Side chains at the interface of a minibinder for a glucose-specific EIIA protein

The target is the glucose-specific EIIA component of the phosphotransferase system (PTS) from Oceanobacillus iheyensis: MFKNLFKIKEREPKEITVVAPITGEIIPLEEVPDPVFAQKMMGEGVAVKPANGEVISPVDGEVKLVFQTKHAIIVEAENNAEILIHIGLDTVNLEGEGFTAHVKDGDIVKVGDKLMSFDIATIEEKATSSITPIIISNTDNVREVKNIKVTEVTAGENQILQVIN

The starting design is a minibinder of 93 residues: EKKTLTGKVELTDEQVDKLKKKKPVELPIPLKDKDGKSWYALAILENDDDKAKDLTKGEVTIKEKDKKGRFEGTFTFKKGKVKAWAYASFRNR

Every effect reported here rests on a model's assessment of a predicted interface, so structures and outcomes alike are computed rather than measured.

The site on the target is a largely hydrophobic surface that includes Val36, Met41, Met42, Leu65, Phe67, Ile74 and Val92. Among and around these lie polar and charged residues, including Lys64, Gln68, His71, Glu82, His86 and the stretch from Ser137 to Asn141.

The binder meets this surface mainly with its strands. Its Pro28, Tyr40, Leu42 and Ile44 cover hydrophobic side chains, and its Glu26 hydrogen-bonds to target His71 and His86. Its last strand, carrying Trp85, Tyr87, Ser89 and Phe90, runs from target Gln68 toward Asn141. Each step makes one mutation in the running best, which at first is the starting design.

Step 1 is Y87P, and predicted binding is greatly reduced. Binder Tyr87 lays its ring against target Leu65, Phe67 and Ile74 and hydrogen-bonds to Glu82 and Ser137, a good match for a hydrophobic patch with a polar edge. With proline, the binder cannot be placed reliably, so there are no new contacts to read. Proline removes both ring and hydroxyl, and it lacks the backbone NH used in strand pairing; any of these could contribute. Tyr87 stays.

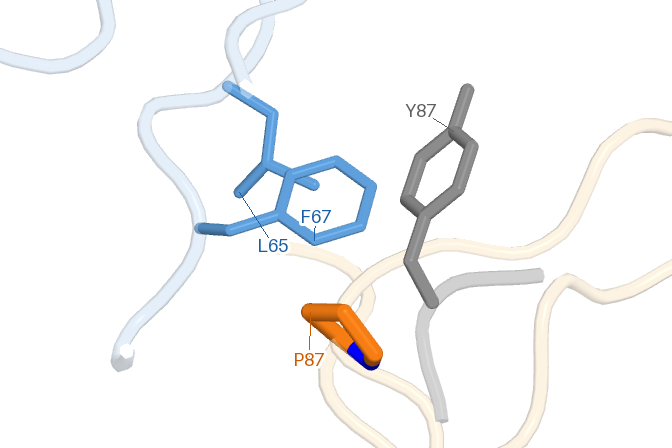
Y87P near target Leu65 and Phe67, with the old binder laid onto the new pose, the old side chain in gray, the new one in orange and target residues in blue. These views use one predicted model apiece and draw its polar contacts as dashes; the text goes by what most predictions agree on, which may be fewer bonds.

The step 2 variant, W85R, is predicted to bind worse. Binder Trp85 rests against target Phe67 and Gln68. Arginine makes a hydrogen bond to Gln68 but gives up Phe67, and nearby binder Tyr87 loses its own contact with Phe67 and its bond to Ser137. The new polar contact seems a poor exchange for aromatic packing and a well-seated tyrosine, and the mutation is dropped.

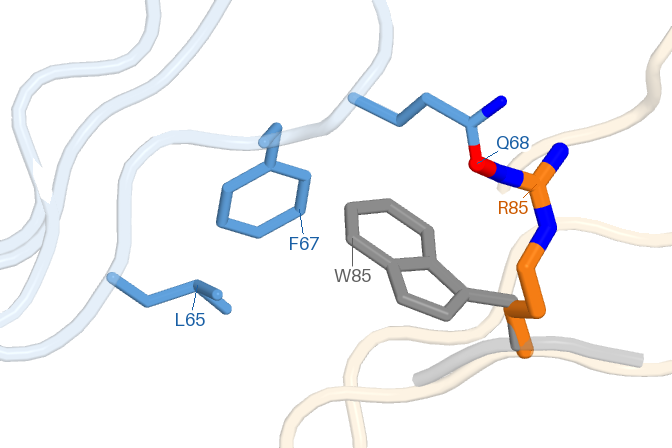
W85R beside target Leu65, Phe67 and Gln68.

In step 3, F90P is predicted to improve binding. Binder Phe90, at the end of the last strand, engages the target only through a backbone hydrogen bond to Asn141. Proline instead sits against target Asp140. It may help by restricting the backbone where the strand gives way to the tail, at a position whose aromatic ring has no target contact to lose. Pro90 joins the running best.

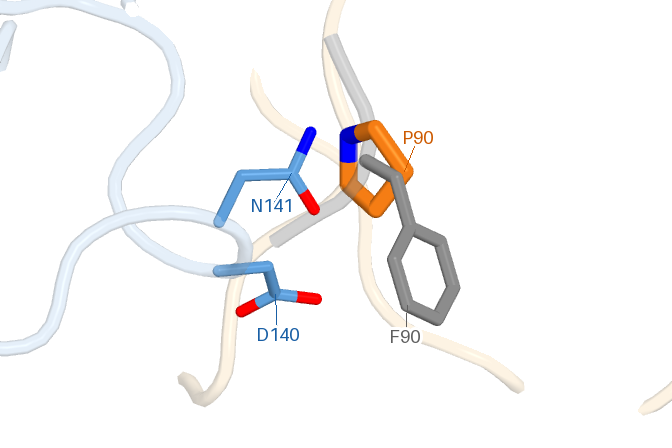
F90P with target Asp140 and Asn141.

Step 4 makes P28A, and predicted binding is essentially unchanged. In the binder's second strand, Pro28 touches target Val36 and Met41, and alanine keeps both while adding Met42. Elsewhere, binder Asn92 gains hydrogen bonding to target Thr139, but binder Ser89 and Arg91 lose their bonds to the target backbone at Ser137 and Met41, respectively. The gains and losses may cancel, and the running best keeps its proline.

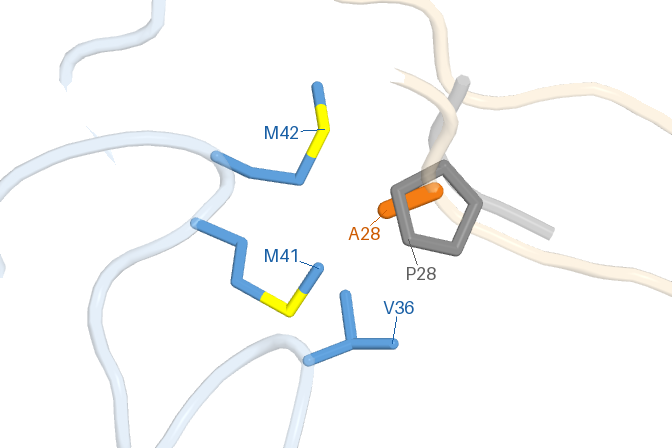
P28A next to target Val36, Met41 and Met42.

With S89V, in step 5, predicted binding is improved. Binder Ser89 hydrogen-bonds to the backbone of target Ser137 and touches Asn138, whereas valine keeps only the Asn138 contact. The contacts alone do not explain the gain. Valine's branched side chain generally favors strands, so it may steady the segment that presents Tyr87. Val89 is carried forward along with Pro90.

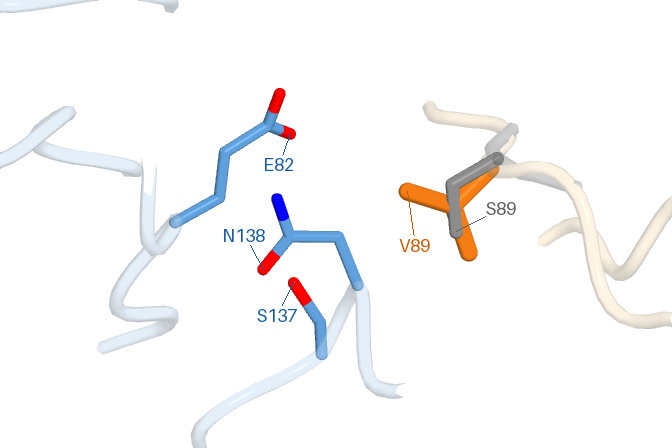
S89V among target Glu82, Ser137 and Asn138.

Step 6, R70T, leaves predicted binding about the same. Arg70, in the binder's fifth strand, lies against target Leu65 and forms a salt bridge with Asp105. Threonine retains the Leu65 contact without the bridge. Among other shifts, binder Lys67 takes over from Lys68 as the partner of target Glu62. The Asp105 bridge appears dispensable, but the mutation offers no advantage and is not kept.

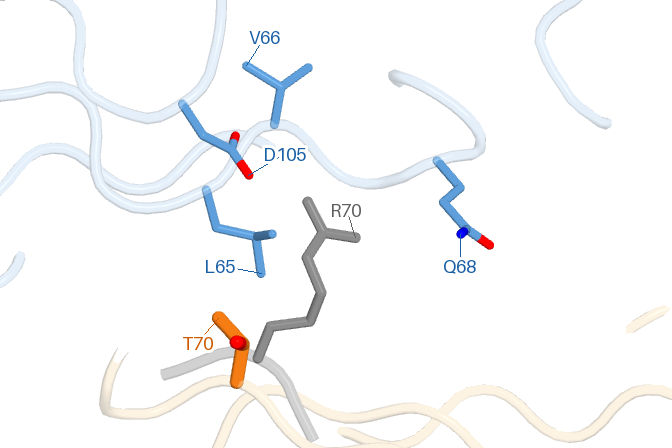
R70T near target Leu65, Val66, Gln68 and Asp105.

Step 7 reverses a charge with K65D, and predicted binding is effectively unchanged. Neither side chain at this binder loop position makes a lasting contact with the target. Nearby salt bridges rearrange, with target Asp105 pairing with binder Lys67 in place of Arg70. Such interchangeable partners suggest a loosely organized edge of the interface. Lys65 remains.

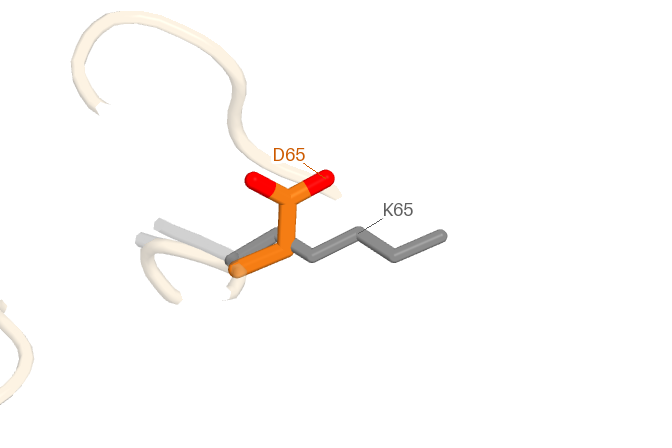
K65D on the binder, with no target residue close enough to be drawn.

K68Y, in step 8, is predicted to bind about as well as the running best. In the same binder loop, Lys68 forms a salt bridge with target Glu62 and lies alongside Lys64. Tyrosine loses the bridge but spreads over target Lys64, Asp105 and Gly106. The broader contact plausibly makes up for the missing charge, and the running best stays as it is.

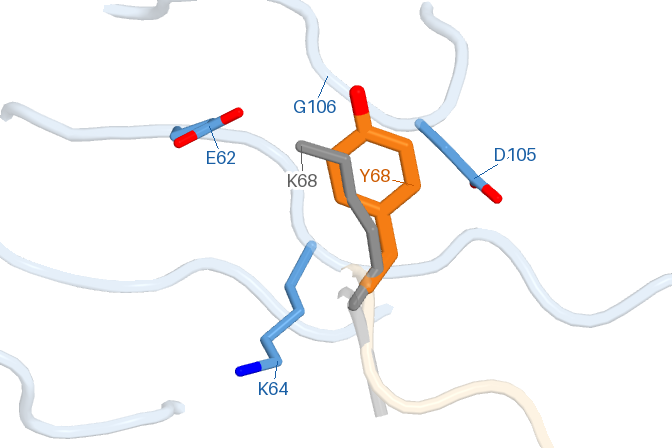
K68Y with target Glu62, Lys64, Asp105 and Gly106.

Step 9 returns to P28A, now alongside Val89, and predicted binding is slightly improved. Alanine again adds target Met42 to the contacts with Val36 and Met41, this time with no losses elsewhere. The only difference in sequence from step 4 is at binder position 89, so the benefit may depend on that background, though so small an effect deserves caution. Ala28 enters the running best.

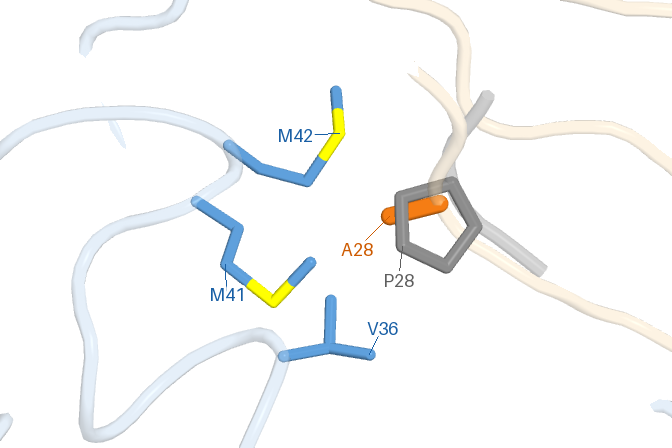
P28A in the Val89 background, beside target Val36, Met41 and Met42.

In step 10, K68Q is predicted to impair binding slightly. Glutamine stays against target Lys64 but cannot form the salt bridge with Glu62, and binder Trp85 also loses a hydrogen bond that it now makes to target Gln68. Tyrosine gives up the same bridge at no evident cost, so the difference may be that glutamine adds no packing of its own in return. Lys68 is retained.

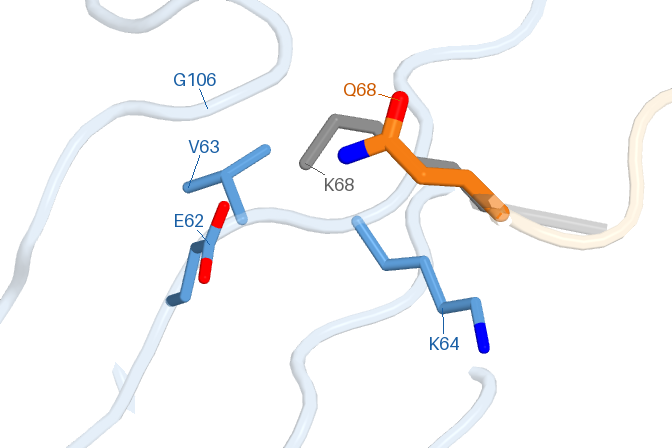
K68Q near target Glu62, Val63, Lys64 and Gly106.

Step 11 is W85T, and predicted binding is slightly reduced. The binder's tryptophan touches target Phe67 and Gln68 and hydrogen-bonds to the latter, while the much shorter threonine holds no consistent contact with the target. In the binder's tail, Arg93 also lets go of target Asp140. The modest cost suggests that position 85 plays a supporting role. The mutation is set aside.

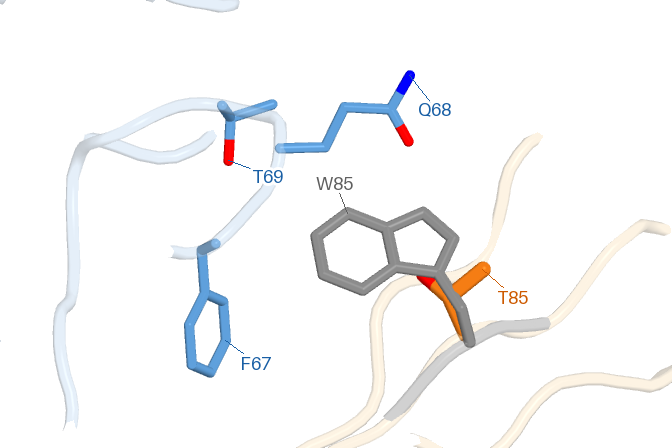
W85T beside target Phe67, Gln68 and Thr69.

The W85M variant of step 12 is also predicted to bind slightly worse. Methionine preserves a hydrophobic contact with target Phe67 but leaves Gln68, and the binder's tail loses hydrogen bonds to target Thr139 and Asp140. Reaching Phe67 with a flexible nonpolar chain is apparently not enough to replace tryptophan, which stays.

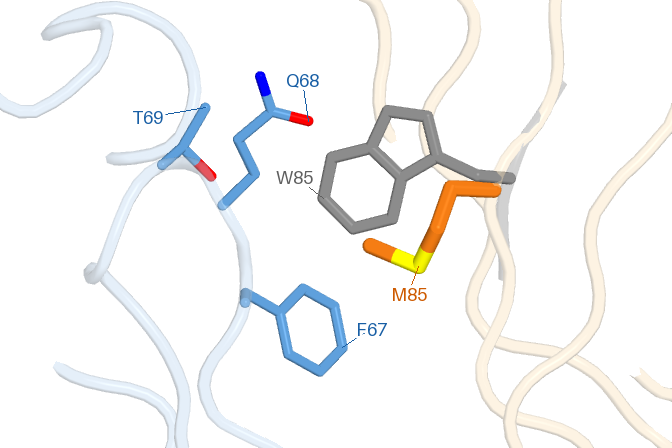
W85M with target Phe67, Gln68 and Thr69.

Step 13 tries W85Y, with predicted binding about unchanged. Tyrosine lies against target Gln68, although it lacks tryptophan's hydrogen bond and its contact with Phe67. Binder Lys68 meanwhile shifts from target Glu62 and Lys64 to Asp105. Taken with arginine, threonine and methionine, this suggests that an aromatic ring against Gln68 is the useful feature at position 85. The running best keeps Trp85.

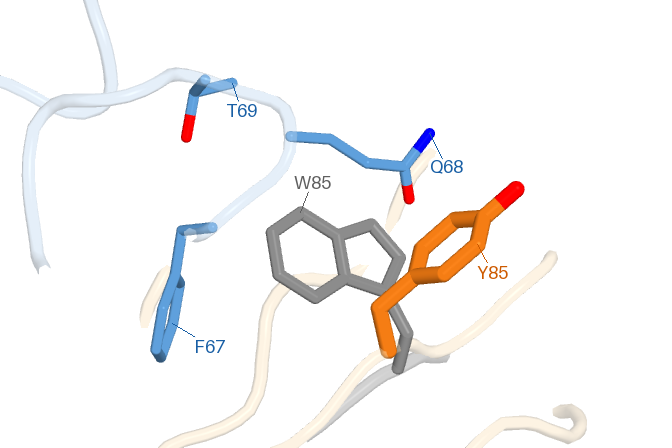
W85Y next to target Phe67, Gln68 and Thr69.

In step 14, V89R is predicted to impair binding. Binder Val89 by now touches both Ser137 and Asn138 of the target. Arginine keeps Asn138 and gains a salt bridge with target Glu82, but it also brings its positive charge close to target Lys64, and the salt bridges of binder Lys68 and Arg70 disappear. Repulsion and added bulk probably outweigh the new pairing, which shows why the neighbors of an inviting acidic residue matter. Val89 is kept.

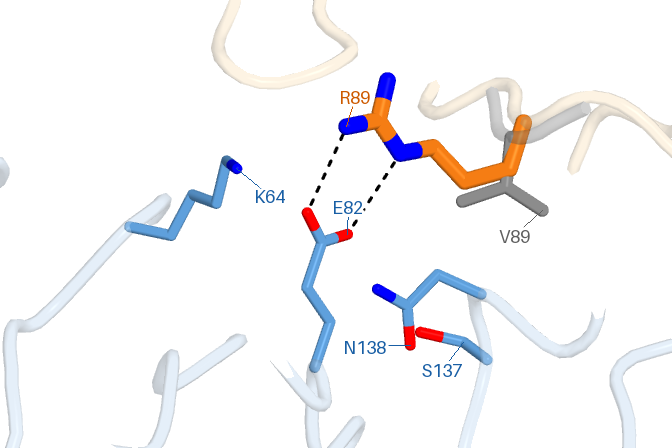
V89R among target Lys64, Glu82, Ser137 and Asn138.

Step 15 makes Y87N, and the variant is predicted to bind far worse. Asparagine still touches target Leu65 and Ile74, but it loses Phe67 and the hydrogen bonds to Glu82 and Ser137. Because asparagine has an ordinary backbone NH, the large losses at this position cannot be put down solely to proline's unusual backbone. The likelier common cause is the absence of tyrosine, whose ring covers the hydrophobic patch while carrying a hydroxyl out to polar partners. Tyr87 stays.

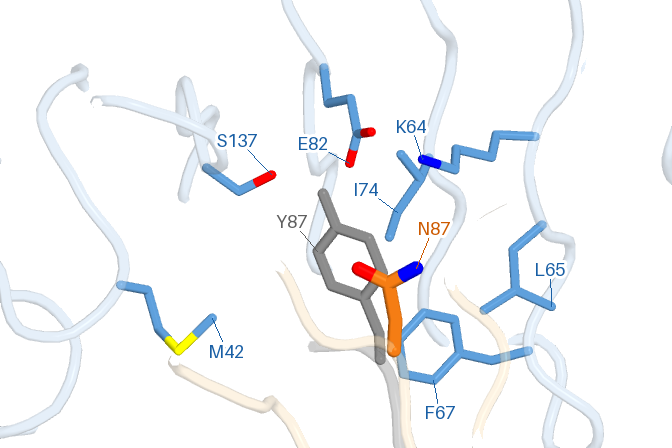
Y87N with target Met42, Lys64, Leu65, Phe67, Ile74, Glu82 and Ser137.

The best design overall comes from step 9, carries P28A, S89V and F90P, and is predicted to bind far better than the start, with a confidently modelled interface: EKKTLTGKVELTDEQVDKLKKKKPVELAIPLKDKDGKSWYALAILENDDDKAKDLTKGEVTIKEKDKKGRFEGTFTFKKGKVKAWAYAVPRNR

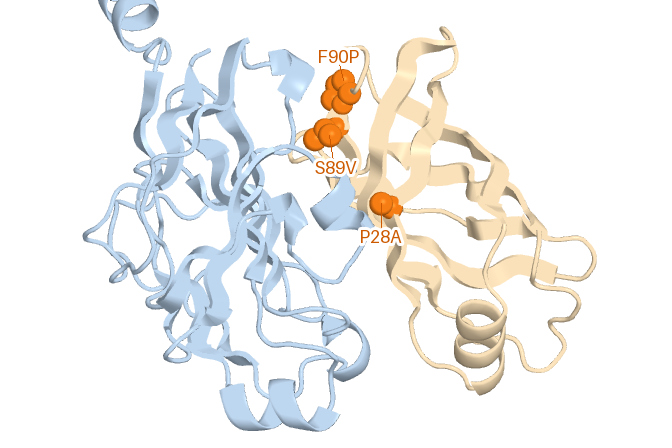
The whole final complex, with the target in pale blue, the binder in pale orange and the side chains that differ from the start as orange spheres.

Against this target, the predictions favor above all a tyrosine at binder position 87, covering target Leu65, Phe67 and Ile74 and hydrogen-bonding to Glu82 and Ser137. Along the same strand, they favor an aromatic ring at 85 against target Gln68, a compact valine at 89 beside Asn138, and proline at 90, where the strand ends. Alanine at 28, by target Val36, Met41 and Met42, is a slight preference seen only with Val89 present. Binder Glu26 at the target histidines and the hydrophobic contacts of Tyr40, Leu42 and Ile44 feature in both the starting and final models, but their importance is untested.

The charged edge at binder positions 65, 68 and 70 is more tolerant, although 68 does a little better with lysine or tyrosine than with glutamine. The predictions disfavor proline or a short polar residue at 87, the nonaromatic replacements tried at 85, especially arginine, and a long, positively charged side chain at 89 near target Lys64.